# Reading an antibody interface with Veg, swap by swap

A glutamine projects from a helix of the Veg protein of Bacillota, within reach of both chains of an antibody Fv. Its amide can give and accept hydrogen bonds, while its stem offers a surface for packing.

The Veg target: MLAATNALLQIRRSLETHVGQQIRLRAHRGRRKTLEKVGVLENTYPSIFVVRIDEPNYNQRLSFSYADVLTETVELTLMQKARESKTKNLA

The starting Fv: VH: QVQLVQSGAEVKKPGSSVKVSCKASGGTFRNSLTSWVRQAPGQGLEYLGYIMSILSISNYNEKFKGRVTITADKSTSTAYMELSSLRSEDTAVYYCARTDFPLDPGVEDEYVWGQGTMVTVSS VL: DVVMTQSPLSLPVTLGQPASISCRSSQSLVDDDGNNYLNWFQQRPGQSPRRLIYKASNRASGVPDRFSGSGSGTDFTLKISRVEAEDVGVYYCMQTLGALWTFGQGTKLEIK

Folding the sequences together gives this model.
């Protein structure tokens, strides 16, 4: 439907303007389990976006569709510009 | 059937700020995009920016970046537009417009507009 | 930023006659899905705008079938097959391809 297409497009366009910013994501994993991570919105593509999670000793990349945002299967919170510090995350 | 009710008309002096509210009744707030559009007397529509509720992201027309702030209060289903450093050319009717995006793909989204708020900037 | 240009800016029309309004964008409004993200809005005197057409050619719910949209890429047209008195007002095209939406200047339709 046009409405769903417009929403997905607007979500994509909104995220495109914030590539490189820190985000907090919350992804729902059946039976009420959630994945909560802080990472960087690394890039956006036509159908998906990629978040880079910096773990000790490696980086993890997760991909989600814009529909995942629309349905709140994944929830995003853009964080304010990170403060310059040795610790990148406040959480 | 979402309805948008905006705050009342305002008369402001140059250099001051105005904050217009837009309260929604009905619809679904979390899957909504609220835009602000203005129209100077006898002129066309001019897009100011929007807030995307599901991301809490606001984006602004470059012309107004630095003077406009768009926010929302989810608990009251109310969006706000604040324009600072007012000038006489900011005299206009300010509209909010809202697009609700239903999760059911078979349901057409709705585009609804508020009634408009006249802001007059004069000395 | 996407600039939308309408013509004519003023359109006097005789009741019952057709009307045609052109909208040109500074860049293509076609996304990866092949759709054109161009809308048409009508603003009657003293009223808020309402949507007429979405994705260039789809009539919004409740809009009479005398309104039609066409075009692709950068050139779009709104047509009214037979103008009625209630059609007086200003018509705007608006692109929704980008994060920030932009309007054309508007076309004022008047009855001669």
């Amino acid at each position: 439907m046009l409405a769903a297409t417009n929403a997905l497009l607007q979500i994509r366009r909104s995220l495109e303007t914030h590539v490189g910013q820190q985000i907090r994501l919350r992804a729902h994993r059946g039976r009420r389990k959630t994945l909560e991570k802080v990472g960087v919105l690394e890039n956006t593509y036509p159908s998906i976006f990629v978040v880079r999670i910096d773990e000790p000793n490696y980086n993890q990349r997760l991909s989600f569709s814009y529909a995942d945002v629309l349905t709140e299967t994944v929830e995003l919170t853009l964080m304010q510009k990170a403060r310059e510090s040795k610790t990148k995350n406040l959480a | 059937q979402v309805q948008l009710v905006q705050s009342g008309a305002e008369v402001k002096k140059p250099g001051s700020s105005v904050k217009v509210s837009c309260k929604a009744s009905g619809g679904t707030f979390r899957n909504s995009l609220t835009s602000w559009v203005r129209q100077a007397p006898g002129q066309g529509l001019e897009y100011l920016g929007y807030i995307m509720s599901i991301l809490s992201i606001s984006n602004y027309n470059e012309k107004f970046k630095g003077r406009v702030t768009i926010t929302a209060d989810k608990s009251t289903s109310t969006a706000y537009m604040e324009l600072s450093s007012l000038r006489s050319e900011d005299t206009a009717v300010y509209y909010c417009a809202r697009t609700d995006f239903p999760l059911d793909p078979g349901v057409e989204d709705e585009y609804v507009w508020g009634q408009g708020t006249m802001v007059t900037v004069s000395s | 930023d996407v600039v939308m240009t309408q013509s004519p800016l003023s359109l006097p029309v005789t009741l019952g006659q057709p009307a045609s309004i052109s909208c040109r964008s500074s860049q293509s409004l076609v996304d990866d899905d092949g759709n054109n993200y161009l809308n048409w809005f009508q603003q009657r005197p003293g009223q808020s705008p309402r949507r007429l057409i979405y994705k260039a050619s789809n009539r919004a719910s409740g809009v009479p079938d005398r309104f039609s949209g066409s075009g692709s890429g950068t050139d779009f047209t709104l047509k009214i097959s037979r103008v009625e008195a209630e059609d007086v007002g200003v018509y705007y095209c608006m692109q929704t391809l980008g994060a920030l939406w932009t309007f054309g200047q508007g076309t004022k339709l008047e009855i001669k």

The structures and binding effects described here are computed predictions, and none is an experimental finding.

Antibody residues carry H: for the heavy chain or L: for the light chain and are numbered sequentially along each; target residues have no prefix. Our glutamine is Gln10, and the site also includes hydrophobic Ile11, Leu15, Val69 and Leu70, basic Arg12 and Arg13, and acidic Glu72. Each step makes one swap in the template, the best design so far.

## 1. H:Met52 to Leu

Does swapping H:Met52 to Leu retain, exceed or fall short of the template's binding? It exceeds it in the prediction, and this variant becomes the template.

In CDR-H2, methionine lies against Gln10 and Ile11; leucine keeps only Ile11. H:Phe101 picks up Gln10, H:Asp109 shifts from Ala3 to Asn6, and the backbone of L:Ala99 loses its hydrogen bond to Gln10. The shorter, less flexible leucine may fit better beside Ile11.

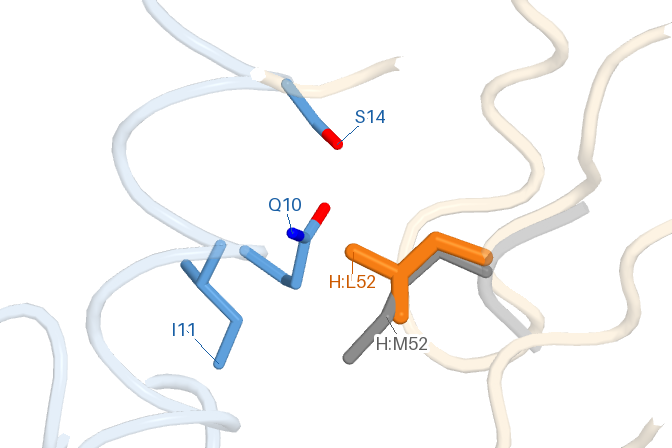
H:Met52 to Leu, with the old side chain gray, the new one orange, and target residues Gln10, Ile11 and Ser14 blue. The close-ups each come from a single predicted structure, whose polar contacts are dashed; the text follows the consensus of the predictions, so the two can differ.

## 2. H:Arg30 to Lys

Can you tell whether H:Arg30 to Lys damages the interface? Binding is predicted to hold, and the template stays.

Either side chain at this CDR-H1 position rests against Glu72 and forms a salt bridge with it. Their shared positive charge seems sufficient here.

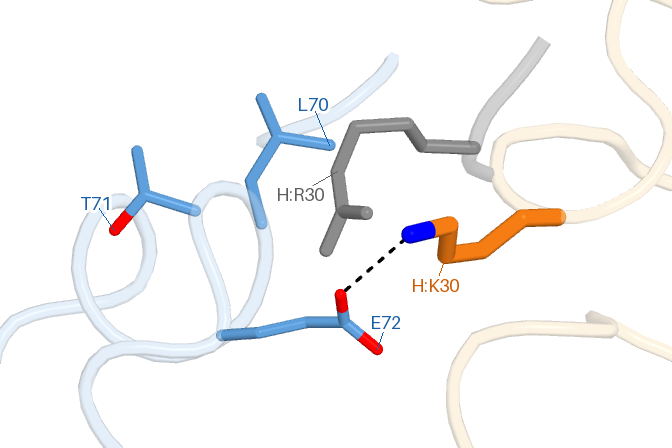
H:Arg30 to Lys beside Leu70, Thr71 and Glu72.

## 3. H:Leu52 to Ile

How would you characterise the effect of H:Leu52 to Ile? It is unfavourable: predicted binding suffers, so leucine remains.

Isoleucine touches Gln10 instead of Ile11. In CDR-H3, H:Phe101 loses Asn6 and Gln10, and H:Leu103 loses Leu70. The isomers are equal in size, so branching nearer the backbone probably disturbs the fit.

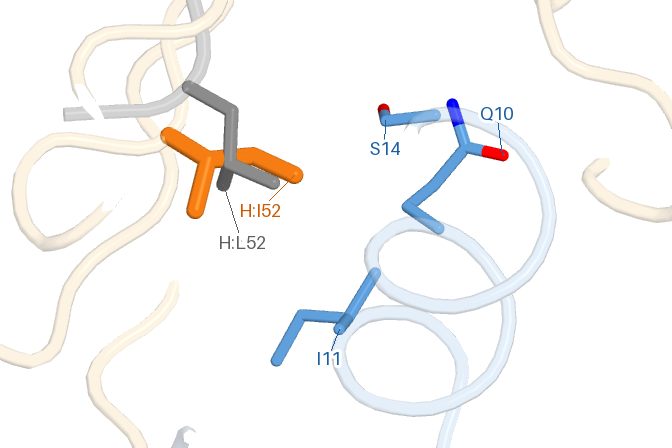
H:Leu52 to Ile beside Gln10, Ile11 and Ser14.

## 4. L:Trp101 to His

Does L:Trp101 to His hurt or help? It helps predicted binding greatly, and histidine joins the template.

This CDR-L3 tryptophan meets Gln10 in the starting design but has no stable target contact in the template. Histidine hydrogen-bonds to Gln10, as the backbone of L:Thr96 now does too. L:Leu97 gains contact with Leu9, while H:Asp109 loses Asn6. A smaller, more polar ring plausibly lets the loop settle around the glutamine's amide.

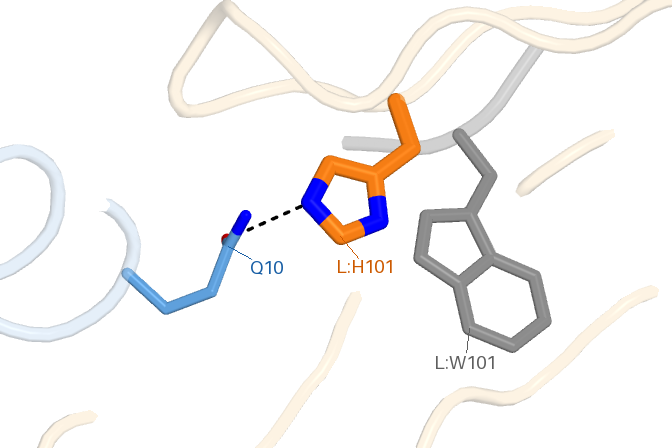
L:Trp101 to His beside Gln10.

## 5. L:Leu97 to Val

Is the binder improved by L:Leu97 to Val? It appears not; computed binding is about the same, and leucine stays.

The shorter valine loses Leu9 but preserves the hydrogen bond to Arg13. That bond comes from the CDR-L3 backbone, which may explain why the side chain can change.

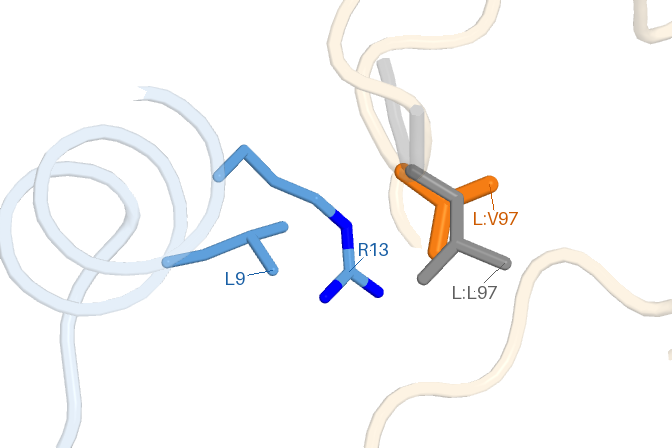
L:Leu97 to Val beside Leu9 and Arg13.

## 6. H:Thr99 to Tyr

Will H:Thr99 to Tyr match, beat or trail the template? It is predicted to match it, and is not carried forward.

Both residues only graze Asn6 from CDR-H3. A backbone-to-backbone hydrogen bond appears between H:Pro105 and Ala3, but brings no evident advantage.

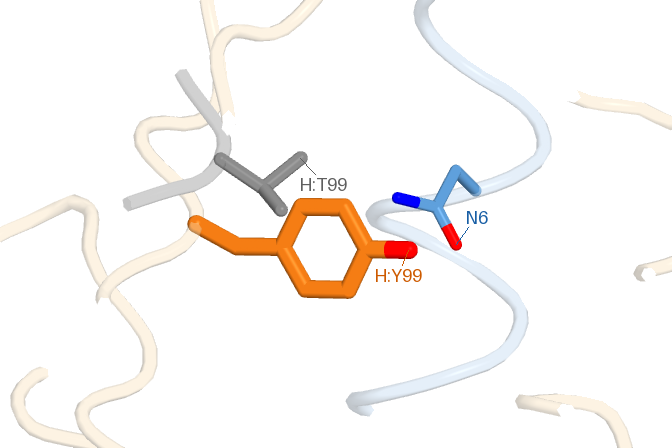
H:Thr99 to Tyr beside Asn6.

## 7. H:Val107 to Glu

Would you say H:Val107 to Glu harms the interface? No, binding is expected to hold, and the template is unchanged.

This CDR-H3 valine has no lasting contact with Veg, and glutamate merely brushes Ala3. The new charge apparently finds no partner.

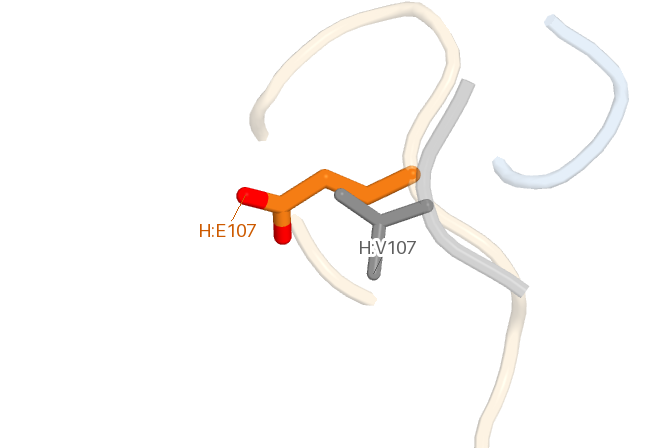
H:Val107 to Glu, with no target residue close enough to draw.

## 8. L:Leu97 to Trp

What effect does L:Leu97 to Trp have? A neutral one: modelled binding is essentially unaltered, so we keep leucine.

Tryptophan preserves both the Leu9 contact and the backbone bond to Arg13. Elsewhere, L:Asp31 loses its salt bridges to Arg12 and Arg13, and H:Asn31 parts from Leu70. The contacts do not explain why these losses cost so little.

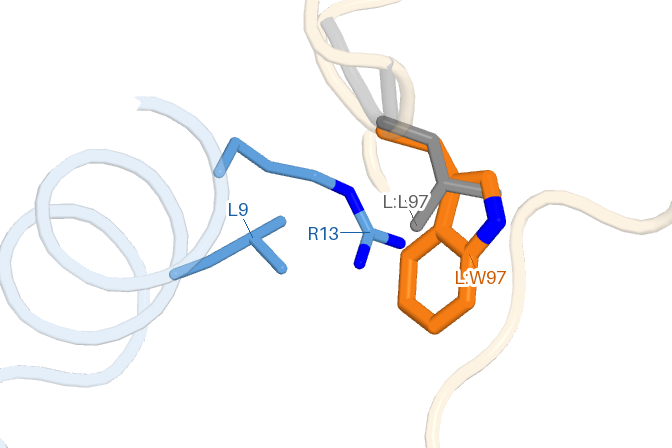
L:Leu97 to Trp beside Leu9 and Arg13.

## 9. H:Leu55 to Phe

Does H:Leu55 to Phe help or hurt? It hurts predicted binding, and the template stands.

From CDR-H2, leucine nestles against Leu15, Val69 and Leu76. Phenylalanine keeps these and adds Ile11, while H:Phe101 loses Asn6. The ring may be too bulky for this hydrophobic patch, so that touching more of it means fitting less well.

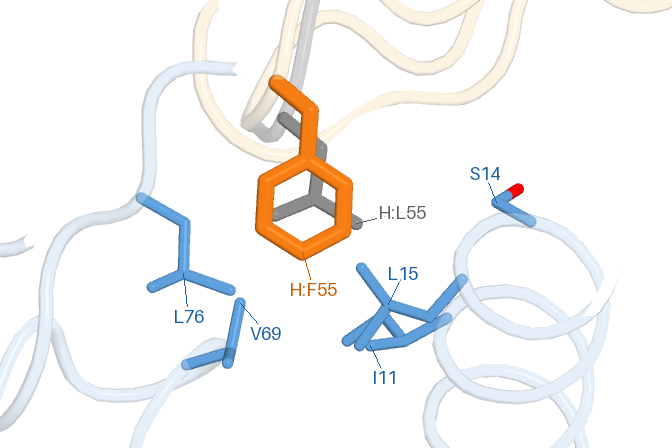
H:Leu55 to Phe among Ile11, Ser14, Leu15, Val69 and Leu76.

## 10. H:Pro102 to Ala

Does H:Pro102 to Ala improve the binder? It appears so: predicted binding strengthens, and alanine enters the template.

Either residue only skims Ala4. Elsewhere, H:Arg30 gains a hydrogen bond to the Val69 backbone, while H:Asn31 loses Leu70, H:Ile54 loses Val69, and L:Asp31 loses its salt bridge to Arg13. Removing proline's ring may let CDR-H3 relax, but the contacts give no clear explanation.

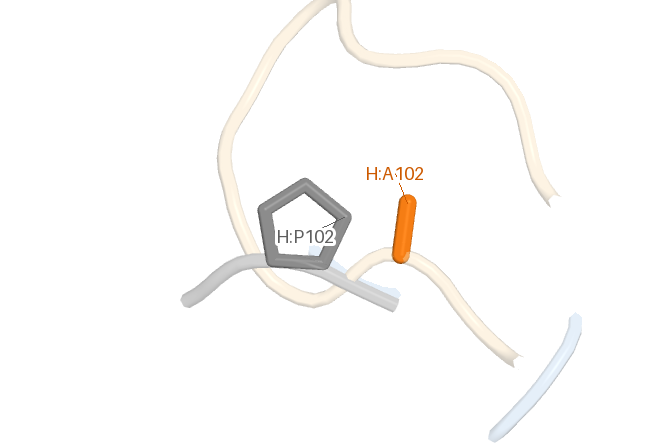
H:Pro102 to Ala, with no target residue near enough to show.

## 11. L:Thr96 to Ala

Does L:Thr96 to Ala retain, raise or lower the template's binding? It retains it in the prediction, and threonine stays.

This CDR-L3 position bonds to Gln10 through its backbone, which alanine also provides, so threonine's hydroxyl seems dispensable. L:Tyr37 gains a hydrogen bond to Thr5 without noticeable benefit.

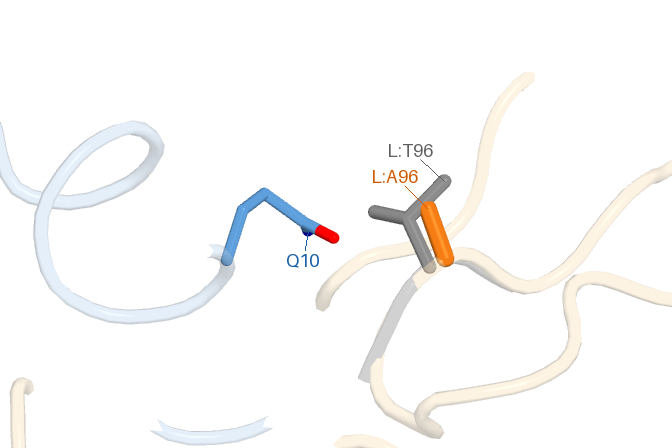
L:Thr96 to Ala beside Gln10.

## 12. H:Phe101 to Leu

Do you think H:Phe101 to Leu damages the interface? Yes, binding is expected to suffer, so phenylalanine remains.

The CDR-H3 ring spans Asn6, Ala7 and Gln10, whereas leucine misses Asn6. H:Arg30 also loses its hydrogen bonds to the backbones of Val69 and Leu70. H:Ile54 gains contact with those residues and L:Asp31 regains its Arg13 salt bridge, evidently without compensating. A broad, flat ring probably covers this stretch of helix better.

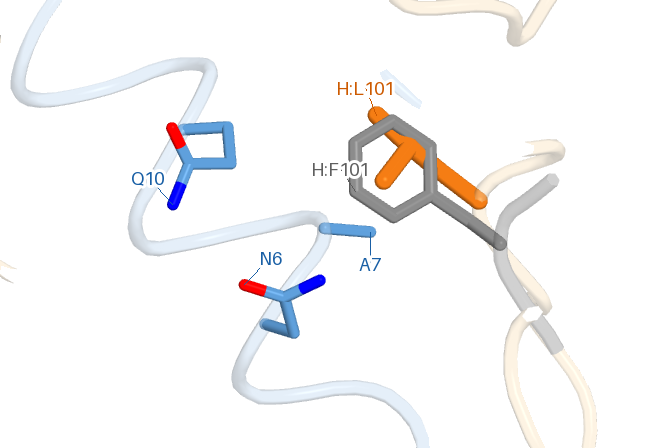
H:Phe101 to Leu beside Asn6, Ala7 and Gln10.

## 13. H:Ile57 to Ala

How would you describe the effect of H:Ile57 to Ala? It is neutral: computed binding hardly moves, and the template keeps isoleucine.

Isoleucine reaches Ser14, His18 and Leu78 from CDR-H2; alanine reaches only Leu78. H:Asn59 replaces H:Tyr50 in bonding to Ser14, the H:Ser58 backbone bonds to His18, H:Pro105 meets Met1, and H:Leu55 loses Val69. The new contacts may offset the lost ones.

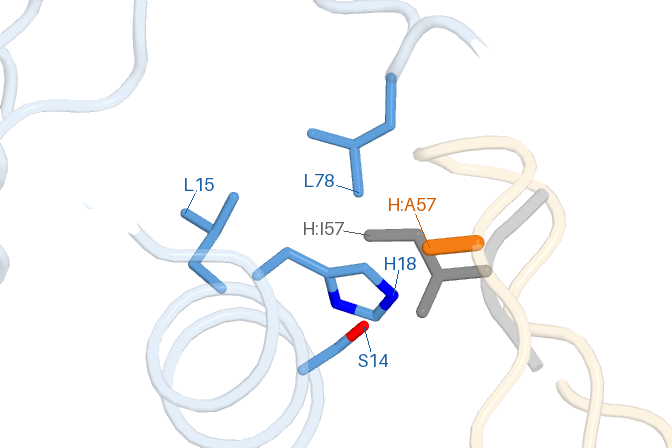
H:Ile57 to Ala among Ser14, Leu15, His18 and Leu78.

## 14. L:Asn35 to Gly

Would L:Asn35 to Gly hurt or help? Neither, according to the prediction, so asparagine stays.

In CDR-L1, asparagine scarcely reaches Thr5, and glycine makes no persistent contact. There seems to be little here to lose.

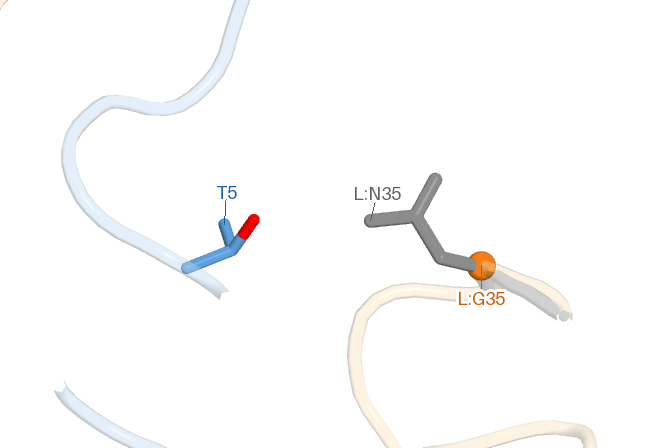
L:Asn35 to Gly beside Thr5.

## 15. H:Ala102 to Ser

Is the binder better for swapping H:Ala102 to Ser? Apparently not; predicted binding stays level, and alanine remains.

Serine, like alanine, only brushes Ala4. Both are small and free of proline's backbone constraint, which may matter more here than polarity.

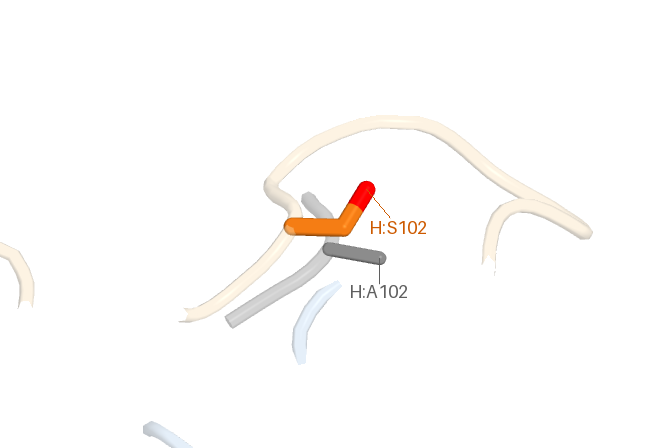
H:Ala102 to Ser, with no target residue close enough to appear.

## 16. H:Ser58 to Asn

Does the H:Ser58 to Asn variant equal, exceed or fall short of the template? It roughly equals it in modelled binding, and is not adopted.

Both small polar residues make only glancing contact with His18, suggesting that this CDR-H2 side chain contributes little.

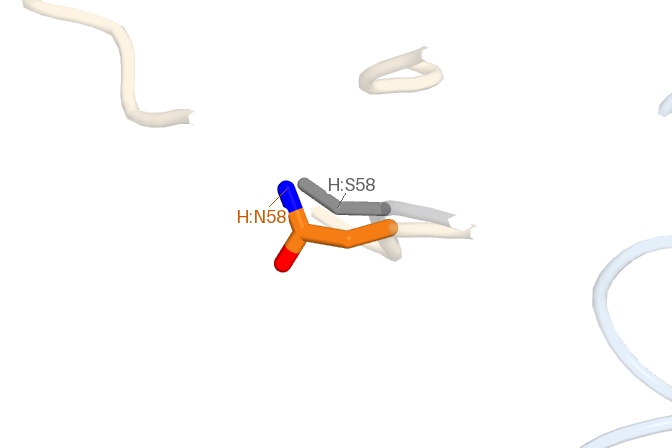
H:Ser58 to Asn, with no target residue near enough to draw.

## What Veg wants from a binder

The best design overall combines H:Met52 to Leu, L:Trp101 to His and H:Pro102 to Ala, and is predicted to bind far better than the start.

Its sequence: VH: QVQLVQSGAEVKKPGSSVKVSCKASGGTFRNSLTSWVRQAPGQGLEYLGYILSILSISNYNEKFKGRVTITADKSTSTAYMELSSLRSEDTAVYYCARTDFALDPGVEDEYVWGQGTMVTVSS VL: DVVMTQSPLSLPVTLGQPASISCRSSQSLVDDDGNNYLNWFQQRPGQSPRRLIYKASNRASGVPDRFSGSGSGTDFTLKISRVEAEDVGVYYCMQTLGALHTFGQGTKLEIK

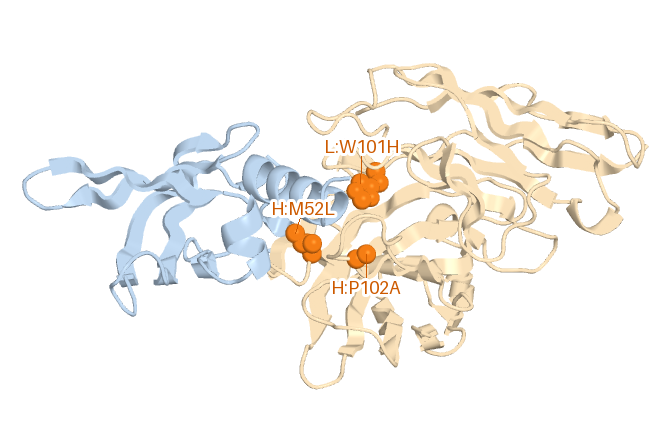
The whole final complex, with Veg pale blue, the binder pale orange, and side chains that differ from the start as orange spheres.

Around Gln10, the predictions favour a compact hydrogen-bonding partner, L:His101, supported by the backbone of L:Thr96 and the aromatic face of H:Phe101. Against the hydrophobic patch, they favour H:Leu52 beside Ile11 and H:Leu55 among Ile11, Leu15, Val69 and Leu76. Within CDR-H3, they favour a small residue, alanine or serine, at H:102.

Complementary charges complete the modelled interface, with H:Arg30 meeting Glu72, and L:Asp31 and L:Asp32 meeting Arg12. Positions that bond through their backbone, L:96 and L:97, tolerate the side chains tried.

The predictions argue against isoleucine or methionine at H:52, phenylalanine at H:55, leucine at H:101, proline at H:102 and tryptophan at L:101. Where side chains lie against Veg, they favour a matching shape over hydrophobicity alone.